A glutamate on a loop of the bacterial UPF0102 protein UW61_C0043G0005 was the most distinctive residue of the target site, lying within reach of both chains of an antibody Fv. Around it were exposed backbone groups, neighbouring helices and strands, and the target's C-terminal tail.

Target sequence: MKKLNTEMGRRGEKIASEFLAKKGYRILARNFRTRFGEIDLIAAKDGILVFVEVKLKVGDDFGTPEEMIDRKKVRQIEKTAQSFLMENPEYESRYESLRIDAVCIVLDAGGQVKRISQYENIGF

Starting antibody: VH: QVQLVQSGAEVKKPGASVKVSCKAFGFTNLYTKYHWVRQAPGQGLEWVGWIRLLLGKTNYAQKFQGRVTMTRDTSISTAYMELSRLRSDDTAVYYCARPNEDTLESGGLAYWGQGTMVTVSS VL: DIQMTQSPSSVSASVGDRVTIACRASQSISNYLNWYQQRPGKAPQLLIYAASSLASGVPSRFSGSGSGTDFTLTINSLQPEDFATYYCQQAYSFPYTFGGGTKLEIK

A model of the two together, with the target as the first chain:
């Protein structure tokens, strides 16, 4: 149970990072942790620094968008992002704009990717 | 689509302070930097610094460090620049400016306020 | 700080002429070079970003070129509205710095 959840988490981040890379994002950091929480991926494209929450589910669907987007988690990501910028002031300087996104992955029962969706600008 | 509207002209004596406002109309982007640039009469353009509205993070040109303070009021989408201990050579038009979506990476300042003339005279 | 040197400081030209304005950075700035036009009494307007990309609404008679340290703004077939002051600006690092300007005057 714990080993499978950890393995699925790593796989979700790999799938999300490859998905974002194909869309032209540069992956800058993974699994950034602070006392406020964790950010799964930090990426950049077109002068925007993007903090990414990765969600992975096995099955048919996520249901409604509200079920995929937890406001408490978004606030946690916002605080963690500010800590990242305080620790890495060159990133604050380099990027004109910031954003928080979610990348949502659905796997079928055989473990194949059924769907990937990116939801831009879910915070800030 | 963003319009930047600045406060009106100011006349100040040496040693005083001035506070200029820049209100953003249209879409408000708390996450994008707002830059301040000044121009003395008959002179070129000089970058003063930037502020990011969300948490008020700032970056000032060294020349102004210790005399400039940039603040904001996110509830009204307004940036402020305050310059203290004014001297006659601070007489200038002060502009706020920011990039648009196409110029975020290049740093090109696509939107400019109309400018605020600050005159410092005895 | 990165110093931007702009030349000439002024140029006289006629409608229909071709004008070239140079801008040199004190160190390599890649393509982080922007050009602005400023008419008397008005705020600057972005003309060119990333060395060669035209800003929205800018006529095709304007073009930018260069990379590294040497950059050029070219205006083909001058129009009456083009008589203004032109500034280059580097956005490679803070502080942003501007060239001294080139005043384009009608002959």
């Amino acid at each position: 149970m714990k080993k499978l959840n950890t393995e699925m988490g790593r796989r979700g981040e790999k799938i999300a990072s490859e998905f974002l890379a194909k869309k032209g994002y540069r992956i800058l950091a993974r699994n950034f942790r602070t006392r406020f929480g964790e950010i799964d991926l930090i990426a950049a494209k077109d002068g925007i620094l993007v903090f990414v929450e990765v969600k992975l589910k096995v099955g048919d669907d996520f249901g409604t968008p509200e079920e995929m987007i937890d406001r408490k988690k978004v606030r946690q990501i916002e605080k963690t992002a500010q800590s990242f910028l305080m620790e890495n002031p060159e990133y604050e300087s380099r990027y004109e704009s910031l954003r928080i996104d979610a990348v949502c992955i659905v796997l079928d029962a055989g473990g194949q990717v059924k769907r990937i969706s990116q939801y831009e600008n879910i915070g800030f | 689509q963003v319009q930047l509207v600045q406060s009106g002209a100011e006349v100040k004596k040496p040693g005083a302070s001035v506070k200029v406002s820049c209100k953003a109309f249209g879409f408000t982007n708390l996450y994008t930097k707002y830059h301040w640039v000044r121009q003395a009469p008959g002179q070129g353009l000089e970058w003063v610094g930037w502020i990011r509205l969300l948490l008020g993070k700032t970056n000032y040109a060294q020349k102004f460090q210790g005399r400039v303070t940039m603040t904001r009021d996110t509830s009204i989408s307004t940036a402020y620049m305050e310059l203290s201990r004014l001297r006659s050579d601070d007489t200038a038009v002060y502009y706020c400016a920011r990039p648009n979506e196409d110029t975020l990476e290049s740093g090109g300042l696509a939107y400019w306020g109309q400018g605020t003339m600050v005159t410092v005279s005895s | 700080d990165i110093q931007m040197t702009q030349s000439p400081s002024s140029v006289s030209a006629s409608v229909g002429d071709r004008v070239t304005i140079a801008c040199r950075a004190s160190q390599s700035i890649s393509n982080y070079l922007n050009w602005y036009q400023q008419r008397p009494g008005k705020a600057p307007q972005l003309l060119i970003y990333a060395a060669s990309s035209l800003a929205s609404g800018v006529p095709s008679r304007f073009s930018g070129s260069g990379s590294g340290t040497d950059f050029t703004l070219t205006i083909n077939s001058l129009q009456p509205e083009d008589f203004a002051t032109y500034y280059c600006q580097q956005a490679y690092s803070f502080p942003y710095t501007f060239g001294g300007g080139t005043k384009l005057e009608i002959k």

Every structure, gain, loss and neutral effect described here was estimated by computation rather than measured. Numbering runs sequentially along each chain, and antibody residues are labelled heavy or light. Each trial was compared with the template, the best design up to that point.

Trial 1 combined heavy Arg52Lys and heavy Lys57Arg in CDR-H2, and ranked far worse than the starting template. Heavy Arg52 had formed a salt bridge with target Glu92, hydrogen-bonded to the backbone of target Glu92, Tyr95 and Glu96, and rested against target Leu98. Heavy Lys57 had also touched target Glu92. The variant could not be placed reliably, although both charges were preserved. Lysine cannot reproduce arginine's broad array of hydrogen-bond donors, but either replacement could have been responsible.

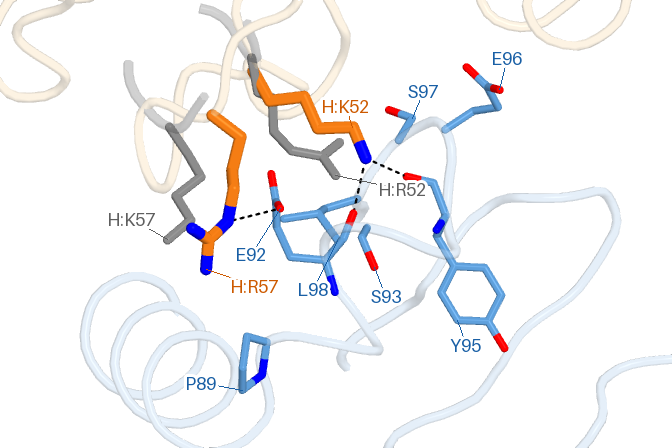
Heavy Arg52Lys and Lys57Arg near target Glu92, Tyr95 and Glu96, with old side chains in gray, new ones in orange and target residues in blue. Throughout, dashed lines are the polar contacts of just the one model drawn; the text goes by what most predictions agree on, which may be fewer bonds.

In trial 2, heavy Glu105Asp in CDR-H3 and light Phe94Tyr in CDR-L3 gave a large predicted loss. Heavy Glu105 had lain against target Asp46 and Gly47, despite sharing the aspartate's charge, while light Phe94 had met target Ser93. One replacement shortened the acid without removing its charge, and the other added a hydroxyl to the ring. No dependable complex emerged, and the old contacts did not explain so large an effect.

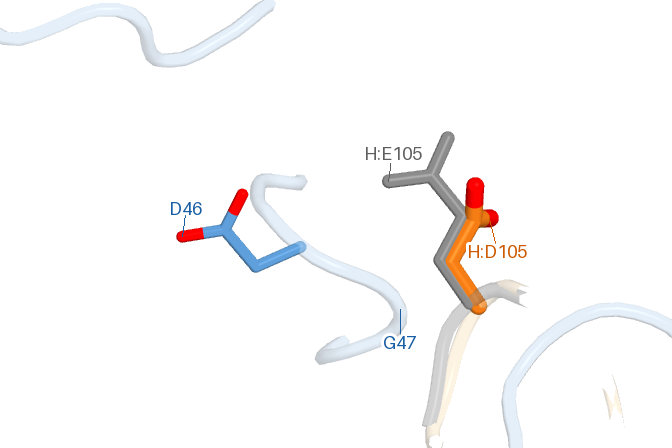
Heavy Glu105Asp, laid onto the template's pose, beside target Asp46 and Gly47.

Trial 3 made heavy Arg52Leu alone, and the modelled interaction became much weaker. Leucine offered neither a charge for target Glu92 nor side-chain donors for the nearby backbone, and the antibody's position became uncertain. This single replacement suggested that arginine's polar network mattered, and that a hydrophobic side chain could not readily stand in for it.

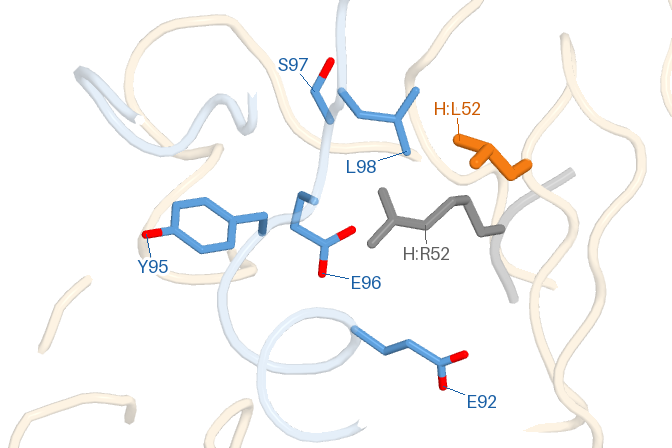
Heavy Arg52Leu facing target Glu92, Tyr95, Glu96 and Leu98.

Trial 4 paired heavy Tyr31Phe with heavy Lys33Pro in CDR-H1 and was expected to reduce affinity sharply. Heavy Tyr31 had nestled against target Leu98, Gly123 and Phe124, hydrogen-bonding to the backbone of the last. Heavy Lys33 had bonded to the backbone of target Glu92, Ser93 and Tyr95, and held target Glu96 through both a salt bridge and a main-chain hydrogen bond. Phenylalanine lacks the hydroxyl, and proline lacks both the charge and a backbone NH. Either change could have accounted for the absence of a credible pose.

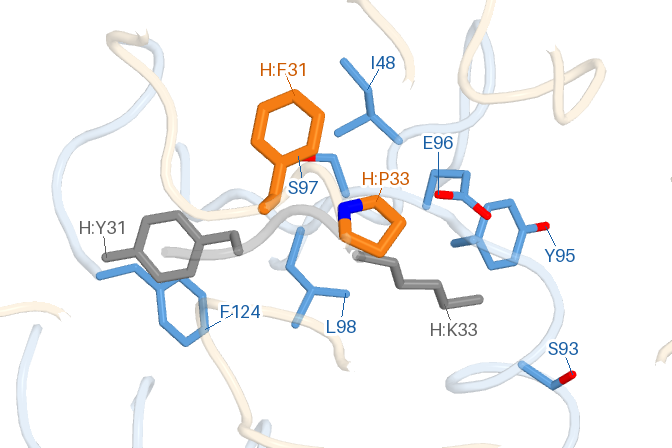
Heavy Tyr31Phe and Lys33Pro, superimposed on the template's pose, with target Ser93, Glu96, Leu98 and Phe124.

Heavy Asn29Leu in CDR-H1 and heavy Leu104Tyr in CDR-H3 made up trial 5, which ranked much worse. Heavy Asn29 had only grazed target Ser97, whereas heavy Leu104 had fitted against target Gly47, Ile48, Glu96 and Ser97. A tyrosine may have crowded that spot, but there was no trustworthy structure to confirm this, and the two effects were not separated.

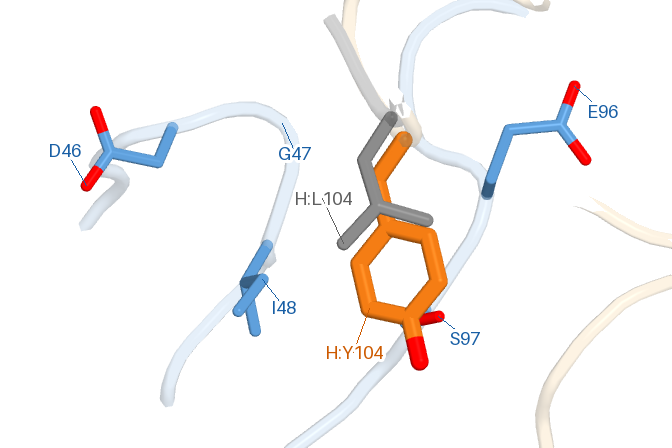
Heavy Leu104Tyr among target Gly47, Ile48, Glu96 and Ser97.

Trial 6 took heavy Tyr31Phe by itself and produced a large predicted loss. The aromatic ring remained, yet the model no longer settled on a binding arrangement. The missing hydroxyl, and with it the hydrogen bond to the backbone of target Phe124, was the likely reason. This replacement was sufficient to explain trial 4, leaving the proline's own effect unknown.

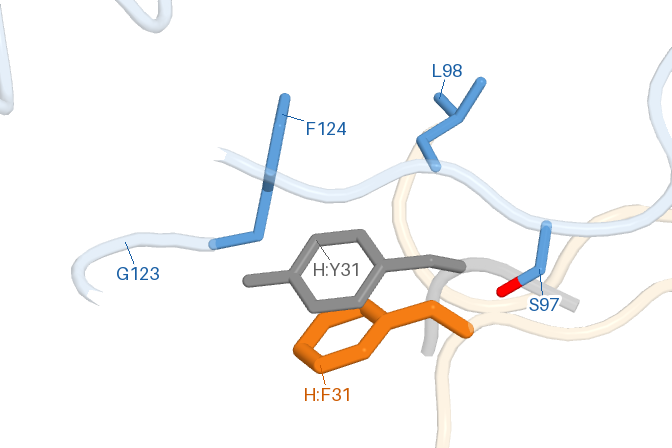
Heavy Tyr31Phe, overlaid on the template's pose, near target Leu98, Gly123 and Phe124.

With heavy His35Leu in CDR-H1 and light Phe94Met, trial 7 greatly weakened the modelled interaction. Heavy His35 had hydrogen-bonded to target Glu96, which a leucine side chain cannot do, and methionine put a flexible chain where a flat ring had met target Ser93. Depriving a carboxylate of a partner is often costly, although the paired changes and uncertain geometry left the cause open.

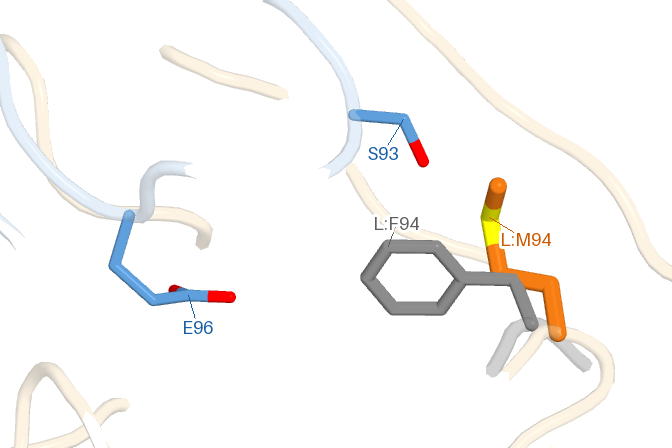
Light Phe94Met, placed on the template's pose, with target Ser93 and Glu96.

Trial 8, heavy Lys33Arg, ranked far worse. Lysine's compact ammonium group had reached target Glu96 and the backbone of target Glu92, Ser93 and Tyr95. Arginine kept the charge but yielded no reliable complex, suggesting that its longer, flatter shape did not suit this turn of the target. The starting design remained the template.

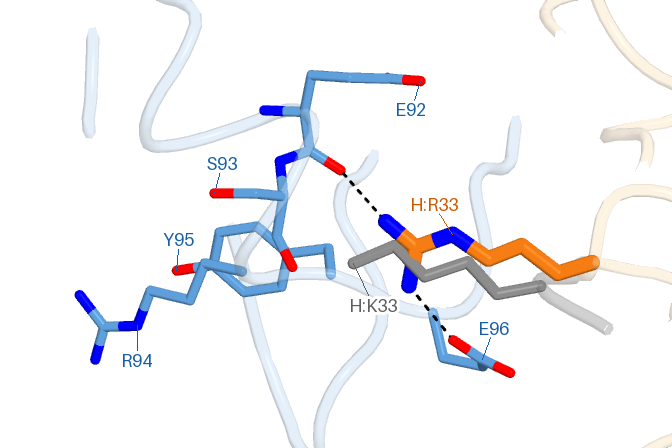
Heavy Lys33Arg beside the target segment from Glu92 to Glu96.

Trial 9 introduced heavy Leu55Thr in CDR-H2 and ranked better. Leucine had leaned on target Gln82, whereas threonine lay against target Glu92 and hydrogen-bonded to it. A small hydroxyl-bearing side chain apparently suited this acidic helix residue, already engaged by heavy Arg52. The variant became the template.

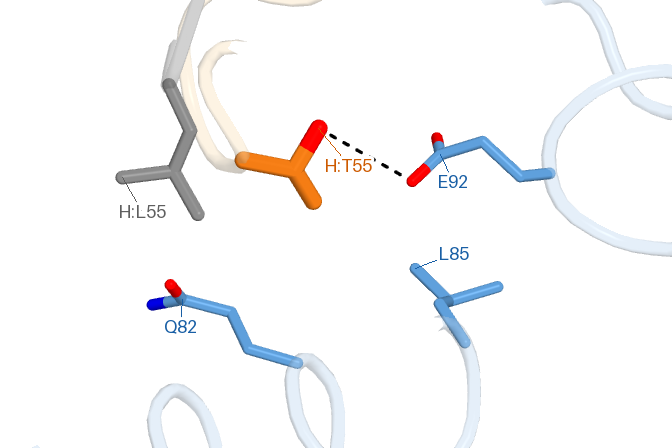
Heavy Leu55Thr near target Gln82, Leu85 and Glu92.

In trial 10, light Ile29Val in CDR-L1 left the ranking essentially unchanged. Neither side chain made a lasting contact with the target, consistent with a modest trim outside the interface. The template stayed as it was.

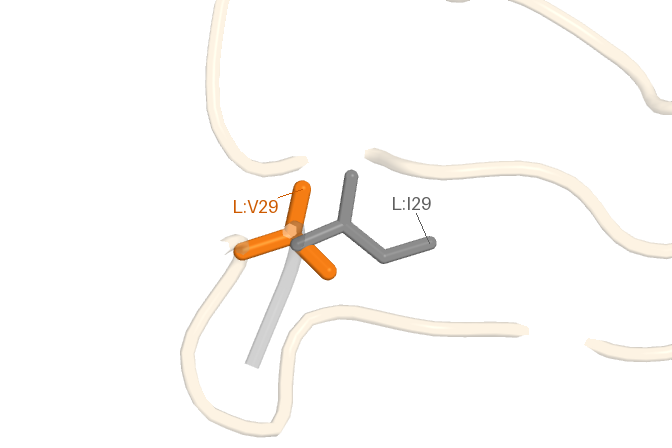
Light Ile29Val, with no target residue near enough to be drawn.

Trial 11 joined heavy Leu54Asn in CDR-H2 to light Tyr96Leu in CDR-L3, for a large predicted loss. In this template, heavy Leu54 had rested on target Gln82, and light Tyr96 had hydrogen-bonded to target Glu96. The variant had no convincing placement. As in trial 7, a partner of that glutamate was removed, but the accompanying replacement could also have contributed.

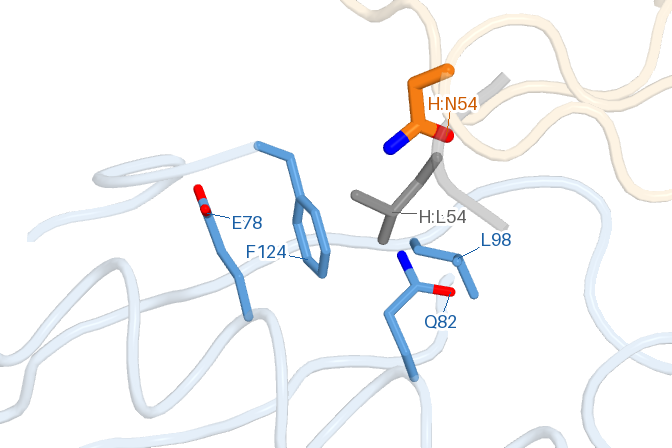
Heavy Leu54Asn with target Glu78, Gln82, Leu98 and Phe124.

Trial 12 combined heavy Leu104Ala with light Ala91Gly in CDR-L3 and was expected to enhance affinity. Heavy Ala104 only brushed the patch that leucine had covered, and light position 91 had no persistent target contact before or after. New interactions appeared in CDR-H1: the heavy Thr28 backbone hydrogen-bonded to target Asn121, heavy Asn29 bonded to the backbone of target Leu98, and heavy Tyr31 reached target Ile100. Reduced bulk may have let the antibody settle differently, though neither replacement could be credited alone. Both entered the template.

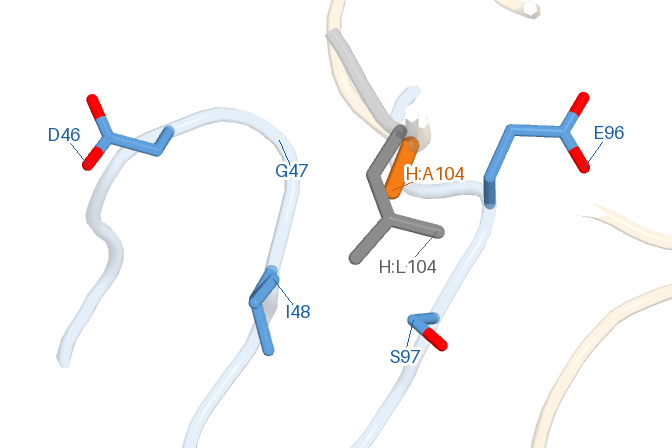
Heavy Leu104Ala beside target Asp46, Gly47, Ile48, Glu96 and Ser97.

Heavy Thr28Asp in CDR-H1 and light Ile29Val together brought a predicted gain in trial 13. Heavy Thr28 had hydrogen-bonded to target Asn121, while aspartate merely skimmed target Asn121 and Phe124. The backbone of target Leu98 lost its bond to heavy Asn29 and gained one to the heavy Tyr31 backbone. Light Val29 still made no steady contact. Its earlier neutrality pointed tentatively to the aspartate, perhaps acting through a shift of the loop, but the contacts did not clearly explain the gain. Both replacements were carried forward.

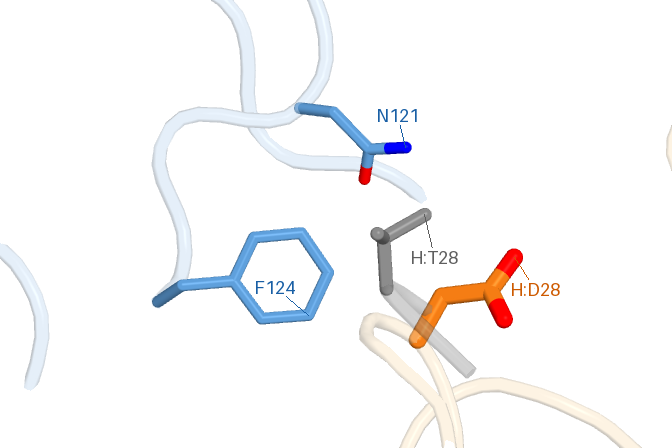
Heavy Thr28Asp near target Asn121 and Phe124, with the previous antibody laid onto the new pose.

Trial 14 made heavy Tyr31Trp, and the modelled interaction became far weaker. In this template, tyrosine had hydrogen-bonded to target Glu78 and the backbone of target Gly123. Tryptophan kept the main-chain bond to target Leu98, still pressed against target Glu78, Leu98 and Ile100, and also reached target Phe51. However, the bonds to target Glu78 and Gly123 disappeared. As with phenylalanine, aromatic packing seemed unable to compensate for the hydroxyl.

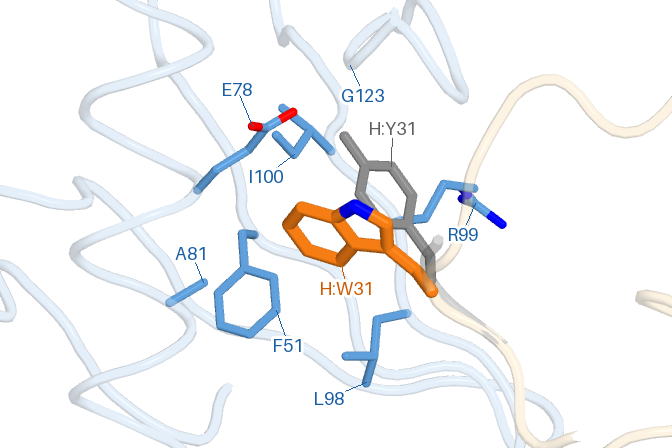
Heavy Tyr31Trp among target Phe51, Glu78, Leu98, Ile100 and Gly123.

The best design overall came from trial 13 and ranked far better than the start, with a confidently predicted interface. It carried heavy Thr28Asp, Leu55Thr and Leu104Ala, together with light Ile29Val and Ala91Gly.

Final antibody: VH: QVQLVQSGAEVKKPGASVKVSCKAFGFDNLYTKYHWVRQAPGQGLEWVGWIRLLTGKTNYAQKFQGRVTMTRDTSISTAYMELSRLRSDDTAVYYCARPNEDTAESGGLAYWGQGTMVTVSS VL: DIQMTQSPSSVSASVGDRVTIACRASQSVSNYLNWYQQRPGKAPQLLIYAASSLASGVPSRFSGSGSGTDFTLTINSLQPEDFATYYCQQGYSFPYTFGGGTKLEIK

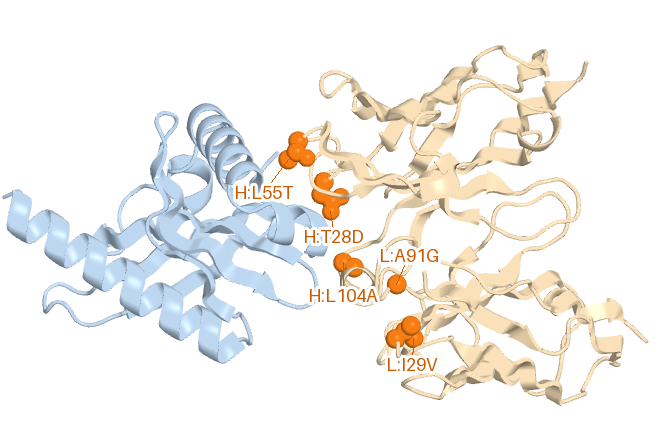
The whole final complex, with the target in pale blue, the antibody in pale orange and side chains that differ from the start as orange spheres.

The predictions favored a binder that supplied well-placed polar groups to the target stretch from Glu92 to Leu98. Lysine at heavy 33 and arginine at heavy 52 engaged its backbone, a small hydroxyl-bearing threonine at heavy 55 met target Glu92, and heavy His35 and light Tyr96 hydrogen-bonded to target Glu96. Heavy 31 called for tyrosine, with a ring for target Leu98 and Ile100 and a hydroxyl for target Glu78 and Gly123. Small residues at heavy 104 and light 91 were favored as a pair, as was aspartate at heavy 28 with valine at light 29. The changes to avoid were those that removed or reshaped the polar tips at heavy 31, 33 and 52, even when they looked conservative. On less direct evidence, the predictions also argued against added bulk at heavy 104 and against taking hydrogen-bond partners away from target Glu96.